Biochemist: Which surface does this minibinder cover? The target is a response regulator transcription factor from the Rhizobium/Agrobacterium group, and the binder has 64 residues.

The target sequence is: MASQSPAPQQTVHLVESDLASRAAVARLLRDNGYDVAEYDDSEEFASAADEPRAGCVVISADQGSMDRGMIRDQPGAPLPVIYVSQVDDVRASVEAMKSGAVDFLLKPIDKHALLRAVAAAFELDHRERSAFIARQSIRSCAVSLTPRERQVFEAVTSGLMNKVIAYDLGISEIMVKVHRGRVMRKMNSRTLPDLVRKYDVLQQTLAESTELRKITALN

The starting binder is: PSPDERVKEQMRRYARSKGRDVEFSPPFEEVLEDLSPTTTFEFFERALDKGDEEQLRFFVKPQN

Predicted structure:
């Protein structure tokens, strides 16, 4: 099944425990055409979704129980995060940005800064979500390959000529052409450069998973 | 002028309005890499207003 579901509507997921602050930010965003979903805390945000969500998270980083893991651990592609805080701590804000936040804003929130941050976050979300869906589609196609087709896929994208592939696999050149055609169809590729690109995507994912296992195995 | 140069000039003007000439510190380039110009200026403004020398060291060299 190569079909994709329509992308979810982009929404600003506003996480703020102070009712007045939350209402003010939500009103500002809605007055500027954004859909807003409101939450008291990160636990409510994490527990509210059975389906992938799109858009961004605007979350208060002020004192209180906040679990950054709950924001990042959600179905589908991760949502871009914008922090807002009334605490003047440059080191904490730099650390948040190095951890991948889109922006860090100080309360009282500057309207134009918030709107710029949300627009940038929505653009990033759209780009990252599109890339995520594309990668998952490529992986789904690759699962459909037989073992022989996988061998041909690797050999073709490595630049081997059909004659060499035939020799290496112990089959005829005609059978290599048949397998190559099946690989092209199953991988939904019309050209060899496109097939190579999809192979590279699969190899990058594998290398990233292997590197993460190496990092987590170190003391 | 680049956004980084604009925020530096804004910071110089604000500091001068408070009677302080500033020289940007080595850590400041790291701040510029991570924080937006608006947030950078807001942190600086608050640190300067409060006399918070610990926070100011992320932006400017000590005054002495």
């Amino acid at each position: 099944m190569a079909s994709q579901s329509p992308a979810p509507q982009q929404t600003v997921h506003l996480v703020e425990s102070d009712l007045a602050s939350r209402a003010a930010v939500a009103r500002l965003l809605r007055d500027n055409g954004y859909d807003v979903a409101e939450y008291d805390d990160s636990e409510e945000f994490a527990s509210a979704a059975d389906e992938p969500r799109a858009g961004c998270v605007v979350i208060s980083a002020d004192q209180g129980s906040m679990d950054r893991g709950m924001i990042r651990d959600q179905p589908g592609a991760p949502l871009p995060v914008i922090y807002v805080s009334q605490v003047d701590d440059v080191r904490a804000s730099v650390e948040a940005m190095k951890s991948g936040a889109v922006d860090f804003l100080l309360k009282p929130i500057d309207k134009h800064a918030l709107l710029r941050a949300v627009a940038a976050a929505f653009e990033l979300d759209h780009r990252e979500r599109s890339a995520f869906i594309a990668r998952q589609s490529i992986r789904s196609c690759a699962v459909s390959l037989t073992p022989r087709e996988r061998q041909v896929f690797e050999a073709v994208t490595s630049g081997l000529m059909n004659k060499v592939i035939a020799y290496d696999l112990g089959i005829s050149e005609i059978m290599v052409k048949v397998h190559r055609g099946r690989v092209m169809r199953k991988m939904n590729s019309r050209t060899l450069p496109d097939l190579v690109r999809k192979y590279d995507v699969l190899q990058q994912t594998l290398a990233e998973s292997t590197e993460l296992r190496k990092i987590t195995a170190l003391n | 002028p680049s956004p980084d140069e604009r925020v530096k000039e804004q910071m110089r003007r604000y500091a001068r309005s408070k009677g302080r000439d500033v020289e940007f510190s080595p850590p400041f380039e790291e701040v510029l890499e991570d924080l937006s110009p608006t947030t950078t200026f807001e942190f600086f403004e608050r640190a300067l207003d409060k006399g918070d020398e610990e926070q100011l060291r992320f932006f400017v060299k000590p005054q002495n």

Structural biologist: It covers a largely hydrophobic patch formed by a target helix bearing V90, S93, V94 and M97 and a strand bearing F104 and L106. Charged target residues, including D88, K98, D110 and R116, complete the site. All structures here, and all verdicts on whether a replacement helps binding, are computed rather than measured.

Biochemist: What does V31->K do?

Structural biologist: V31, in binder helix 2, only grazes the target's V90. Even so, predicted binding is far weaker, and the variant has no reliable placement on the target. A long, charged side chain may be hard to accommodate beside the hydrophobic patch, or may disturb the binder's own packing.

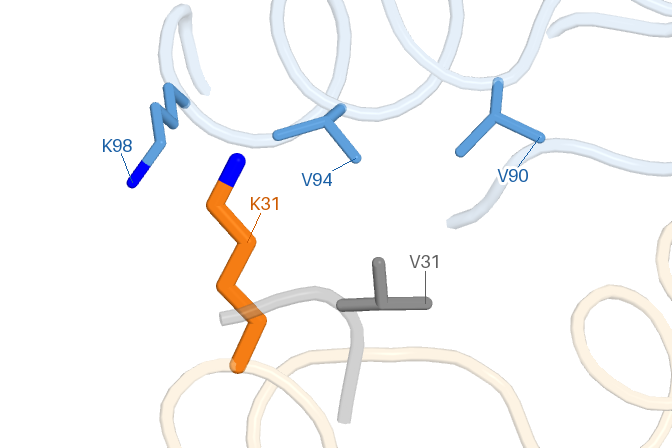
V31->K is overlaid on the earlier design's pose near target V90, V94 and K98, with the old side chain gray, the new one orange and target residues blue. In every panel, a dashed line is a polar contact in that particular model; the text follows the consensus of the predictions, so the two can differ.

Biochemist: And T38->R, again from the starting design?

Structural biologist: T38, in binder helix 3, hydrogen-bonds to target R116. The replacement is predicted to improve binding, so this variant becomes the current lead. R38 rests against target D110 and forms a salt bridge with it, although it also lies near the positive R116. Reaching D110 probably outweighs that repulsion and the lost hydrogen bond.

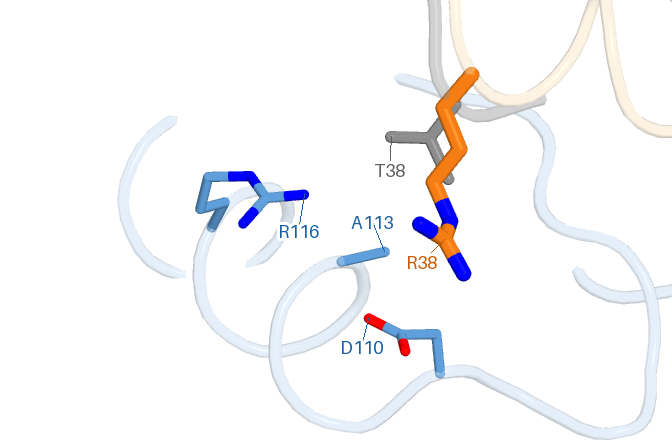
T38->R is shown with target D110, A113 and R116.

Biochemist: How does R46->E/Q55->K compare with that?

Structural biologist: R46, in binder helix 3, lies against target D88 and L106, pairs with the charge of D88 and hydrogen-bonds to the K107 backbone. Q55, in helix 4, hydrogen-bonds to the backbone of target V90. The modelled interaction gets much weaker, with no dependable pose. Glutamate would plausibly repel D88, but either replacement could be responsible.

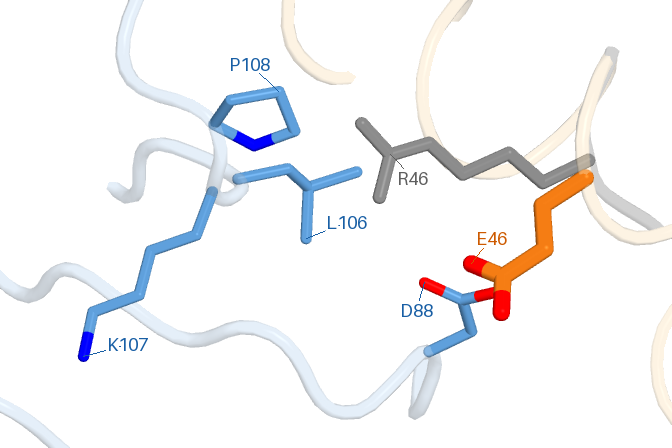
R46->E is overlaid on the earlier pose beside target D88, L106, K107 and P108.

Biochemist: What about R46->F alone?

Structural biologist: This exchanges the same arginine, with its links to target D88, L106 and K107, for an aromatic ring. The variant is a far poorer predicted binder and cannot be placed with confidence. Phenylalanine offers nonpolar surface but neither a salt bridge nor a side-chain hydrogen bond, which suggests that those polar links matter.

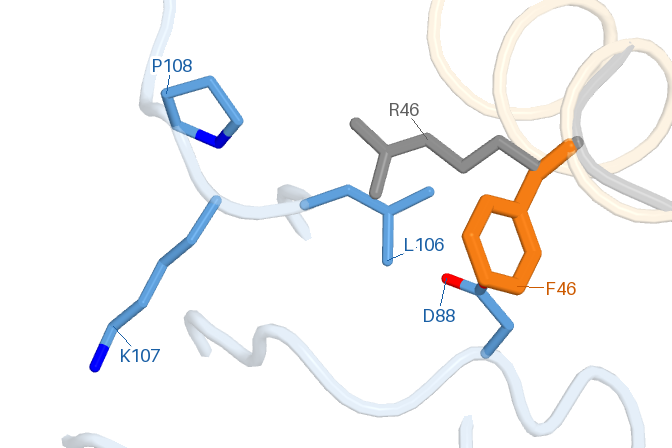
R46->F is superimposed on the earlier pose with target D88, L106, K107 and P108.

Biochemist: What happens with P27->E/Q55->L?

Structural biologist: P27, in binder helix 2, has no consistent target partner, while Q55 has its hydrogen bond to the target's V90 backbone. The pair is predicted to impair binding severely, and the new contacts are uncertain. Leucine cannot make that bond, and losing proline could alter the binder's local shape, but the two effects can't be separated.

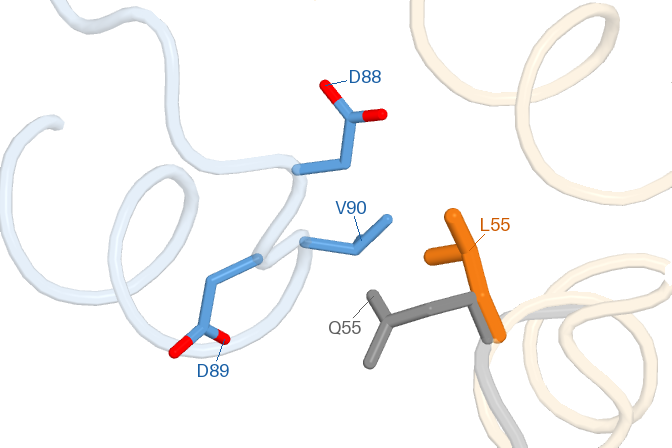
Q55->L is laid onto the earlier pose near target D88, D89 and V90.

Biochemist: And L35->T?

Structural biologist: L35 sits in the binder loop between helices 2 and 3, nestled against target S93 and V94. With threonine, the design is predicted to bind much more weakly, and no trustworthy arrangement emerges. A shorter, more polar side chain probably covers this part of the target helix poorly.

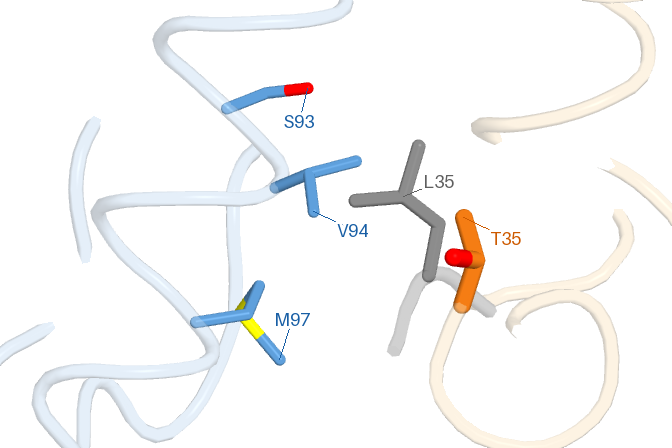
L35->T is overlaid on the earlier pose beside target S93, V94 and M97.

Biochemist: How does F43->Q fare?

Structural biologist: F43, in binder helix 3, spans the middle of the site, touching target D88, D89, V90, S93, F104 and L106. Predicted binding is far weaker, with no clear bound position. The likely cost is putting a polar amide against nonpolar side chains that cannot satisfy its hydrogen bonds.

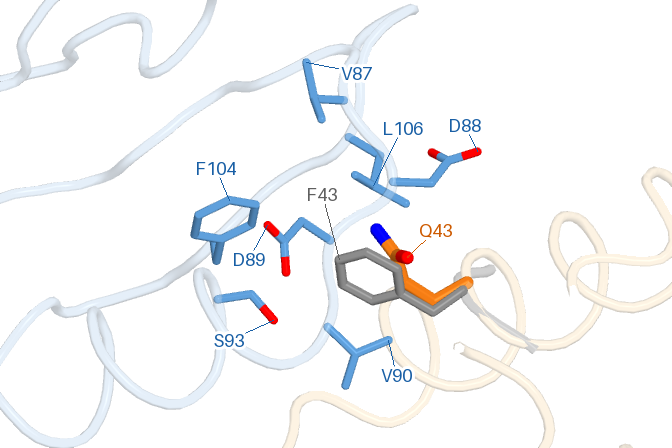
F43->Q is set on the earlier pose among target residues including D88, V90, S93, F104 and L106.

Biochemist: What does K50->M/F58->L give?

Structural biologist: K50, in binder helix 3, forms a salt bridge with target D88, and F58, in helix 4, leans on target V90 and R91. This is a much poorer predicted binder, whose contacts can't be assigned reliably. Methionine removes the charge and leucine removes the broad ring, so either loss, or both, may explain it.

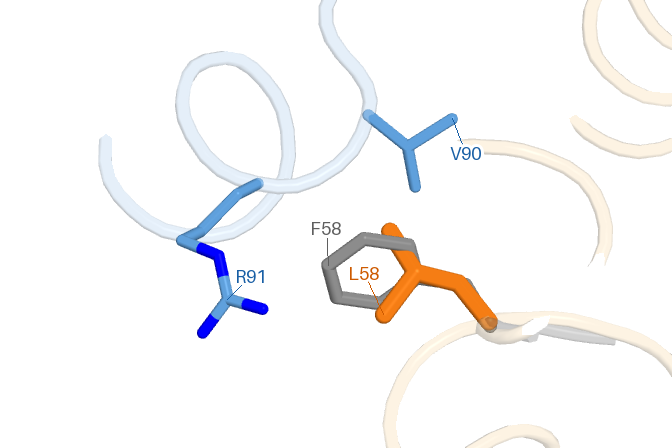
F58->L is shown beside target V90 and R91.

Biochemist: And F43->L?

Structural biologist: The current lead still carries only T38->R, so F43 has its broad contact across the target's loop, helix and strand. With leucine the modelled interaction gets stronger, and this variant becomes the current lead. L43 touches target D88, V90 and L106. Set beside the glutamine result, this suggests that the position needs a hydrophobic side chain, though not necessarily a ring. Leucine may fit more comfortably, but its narrower contacts don't themselves explain the gain.

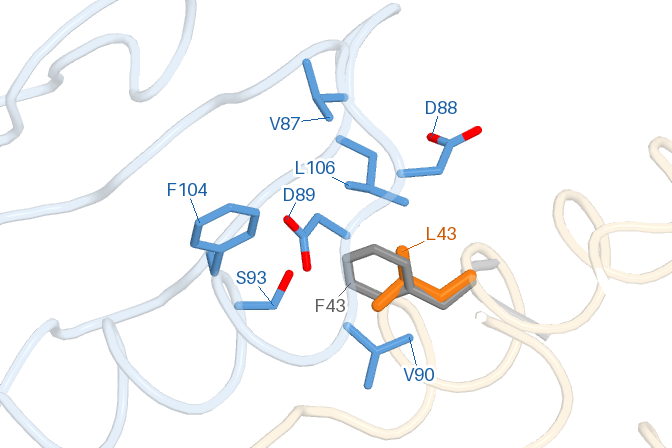
F43->L appears among target residues including D88, V90, S93, F104 and L106.

Biochemist: What comes of D34->Y/F58->Y?

Structural biologist: In the current lead, D34 of binder helix 2 touches target V94 and K98, and F58 lies against target V90 and R91. The variant is predicted to bind more tightly, and both replacements join R38 and L43 in the current lead. Y34 reaches target M97 as well as V94 and K98, while Y58 keeps the same partners. A ring at 34 probably suits that nonpolar stretch better than a carboxylate, although this pair alone can't assign the credit.

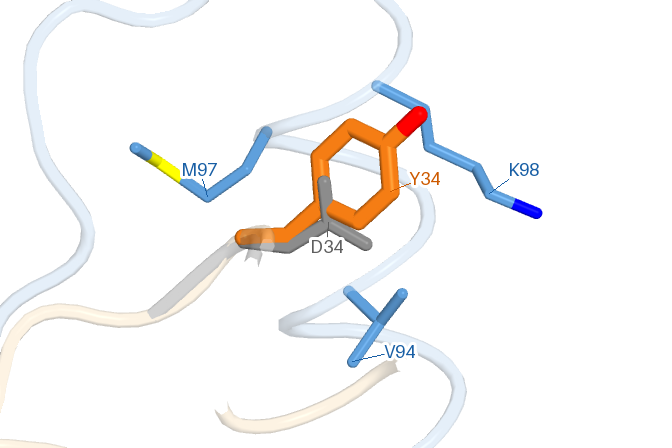
D34->Y is shown with target V94, M97 and K98.

Biochemist: How about R38->K/R46->L?

Structural biologist: The binder's R38 pairs with target D110, and its R46 engages target D88, L106 and the K107 backbone. Together the replacements are predicted to impair binding greatly. K38 touches target D110 and A113 without a salt bridge, and L46 merely rests against D88. Given the result of R46->F, I suspect the loss of R46's polar links, though K38 may contribute.

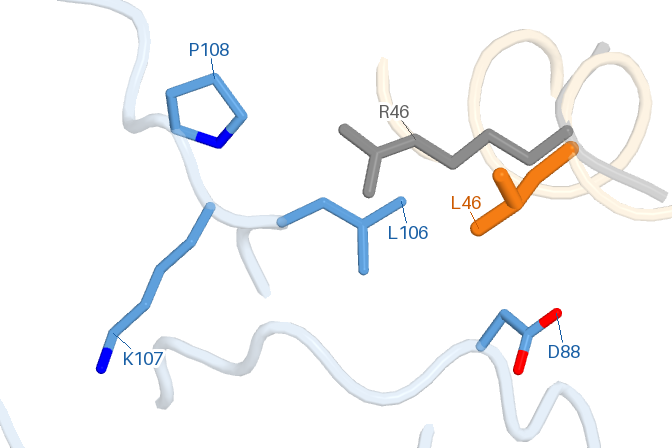
R46->L is shown with target D88, L106, K107 and P108.

Biochemist: And Y58->F/K61->L?

Structural biologist: The binder's Y58 contacts target V90 and R91, while K61, in a binder loop, makes no lasting contact. Predicted binding is essentially unchanged, so the current lead stays. F58 has the same partners as the tyrosine, and L61 gains none. Unless the two effects cancel, the hydroxyl at 58 is dispensable, which points to Y34 as the likelier source of the earlier gain.

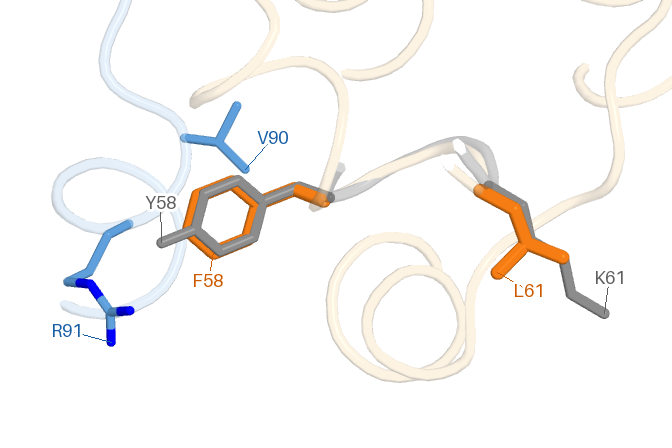
Y58->F/K61->L is shown with target V90 and R91.

Biochemist: What does R38->L do?

Structural biologist: The binder's R38 has its salt bridge to target D110 and sits close to the like charge of R116. The modelled interaction holds about steady, and the current lead keeps arginine. L38 still touches D110. Perhaps losing the attraction is offset by losing the repulsion, or perhaps contact matters more than charge here.

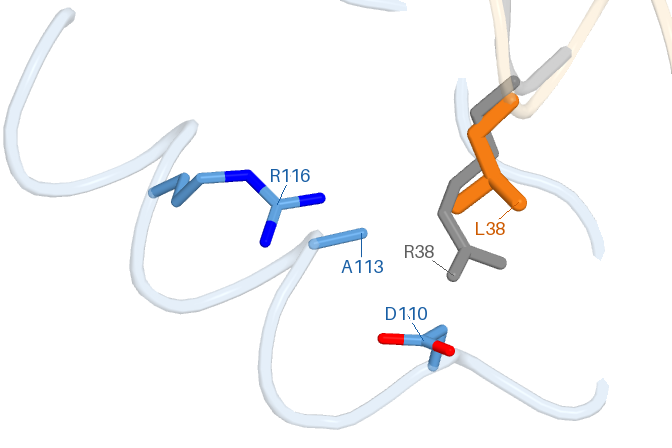
R38->L appears beside target D110, A113 and R116.

Biochemist: And R38->H?

Structural biologist: Again the outgoing arginine pairs with target D110 near R116. The variant is a comparable predicted binder and isn't carried forward. H38 lies against target D110 and A113 with no salt bridge. Arginine, leucine and histidine all reach D110, unlike the original threonine, so reach may be what they have in common that counts.

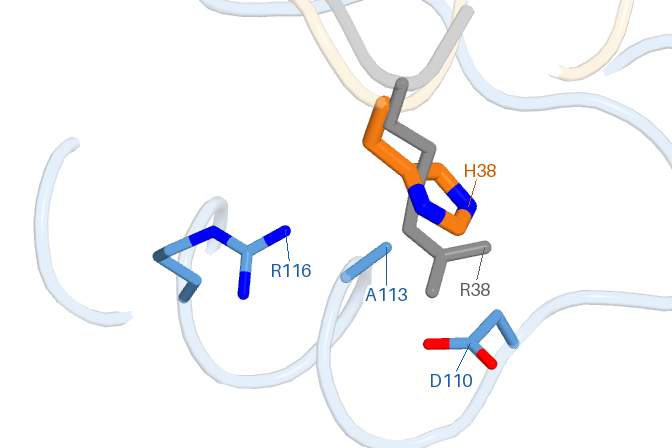
R38->H is shown with target D110, A113 and R116.

Biochemist: What about E42->Q?

Structural biologist: E42, in binder helix 3, just brushes target L106. The variant is predicted to bind about as tightly as the current lead, which is retained. Q42 settles more fully against L106, but neither that contact nor the loss of charge seems to matter much.

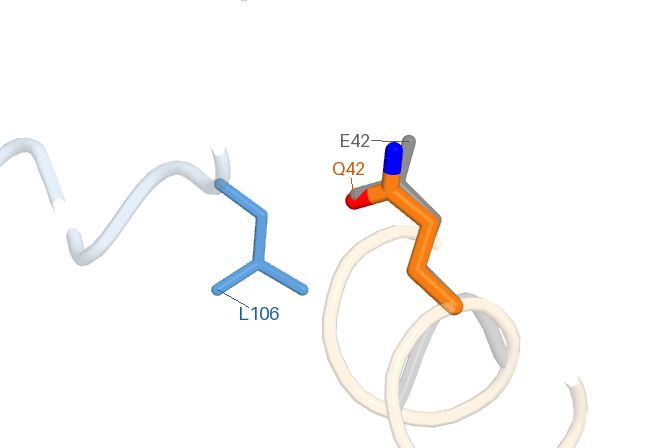
E42->Q is shown next to target L106.

Biochemist: Which design is best overall?

Structural biologist: The one carrying D34->Y/T38->R/F43->L/F58->Y. Its predicted binding is far stronger than that of the starting design, and its interface is modelled with confidence.

Its sequence is: PSPDERVKEQMRRYARSKGRDVEFSPPFEEVLEYLSPRTTFELFERALDKGDEEQLRYFVKPQN

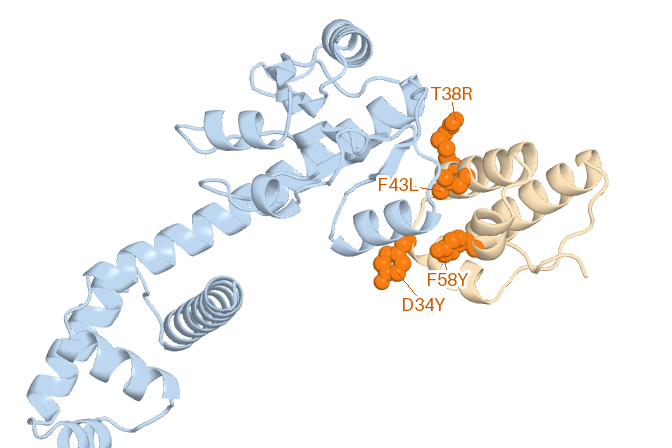
The whole final complex has the target in pale blue and the binder in pale orange, with side chains that differ from the start as orange spheres.

Biochemist: So what does this target want from a binder?

Structural biologist: The predictions favor a hydrophobic center. Binder L43 covers target V90 and L106, doing better than phenylalanine, and binder L35 covers S93 and V94. Tyrosine at binder position 34 appears to suit target V94, M97 and K98, and either phenylalanine or tyrosine seems to serve at 58, against target V90 and R91.

Around that center, they favor arginine at binder position 46, linking target D88 and the K107 backbone. Binder K50 and Q55 look worth keeping for their bonds to target D88 and the V90 backbone, though neither is changed alone. Position 38 prefers a side chain that reaches target D110, charged or not. Binder E30, T39 and F59 also contact the target, but no variant tests them.

The predictions argue against lysine at binder position 31, polar replacements such as threonine at 35 or glutamine at 43, and giving up the arginine at 46.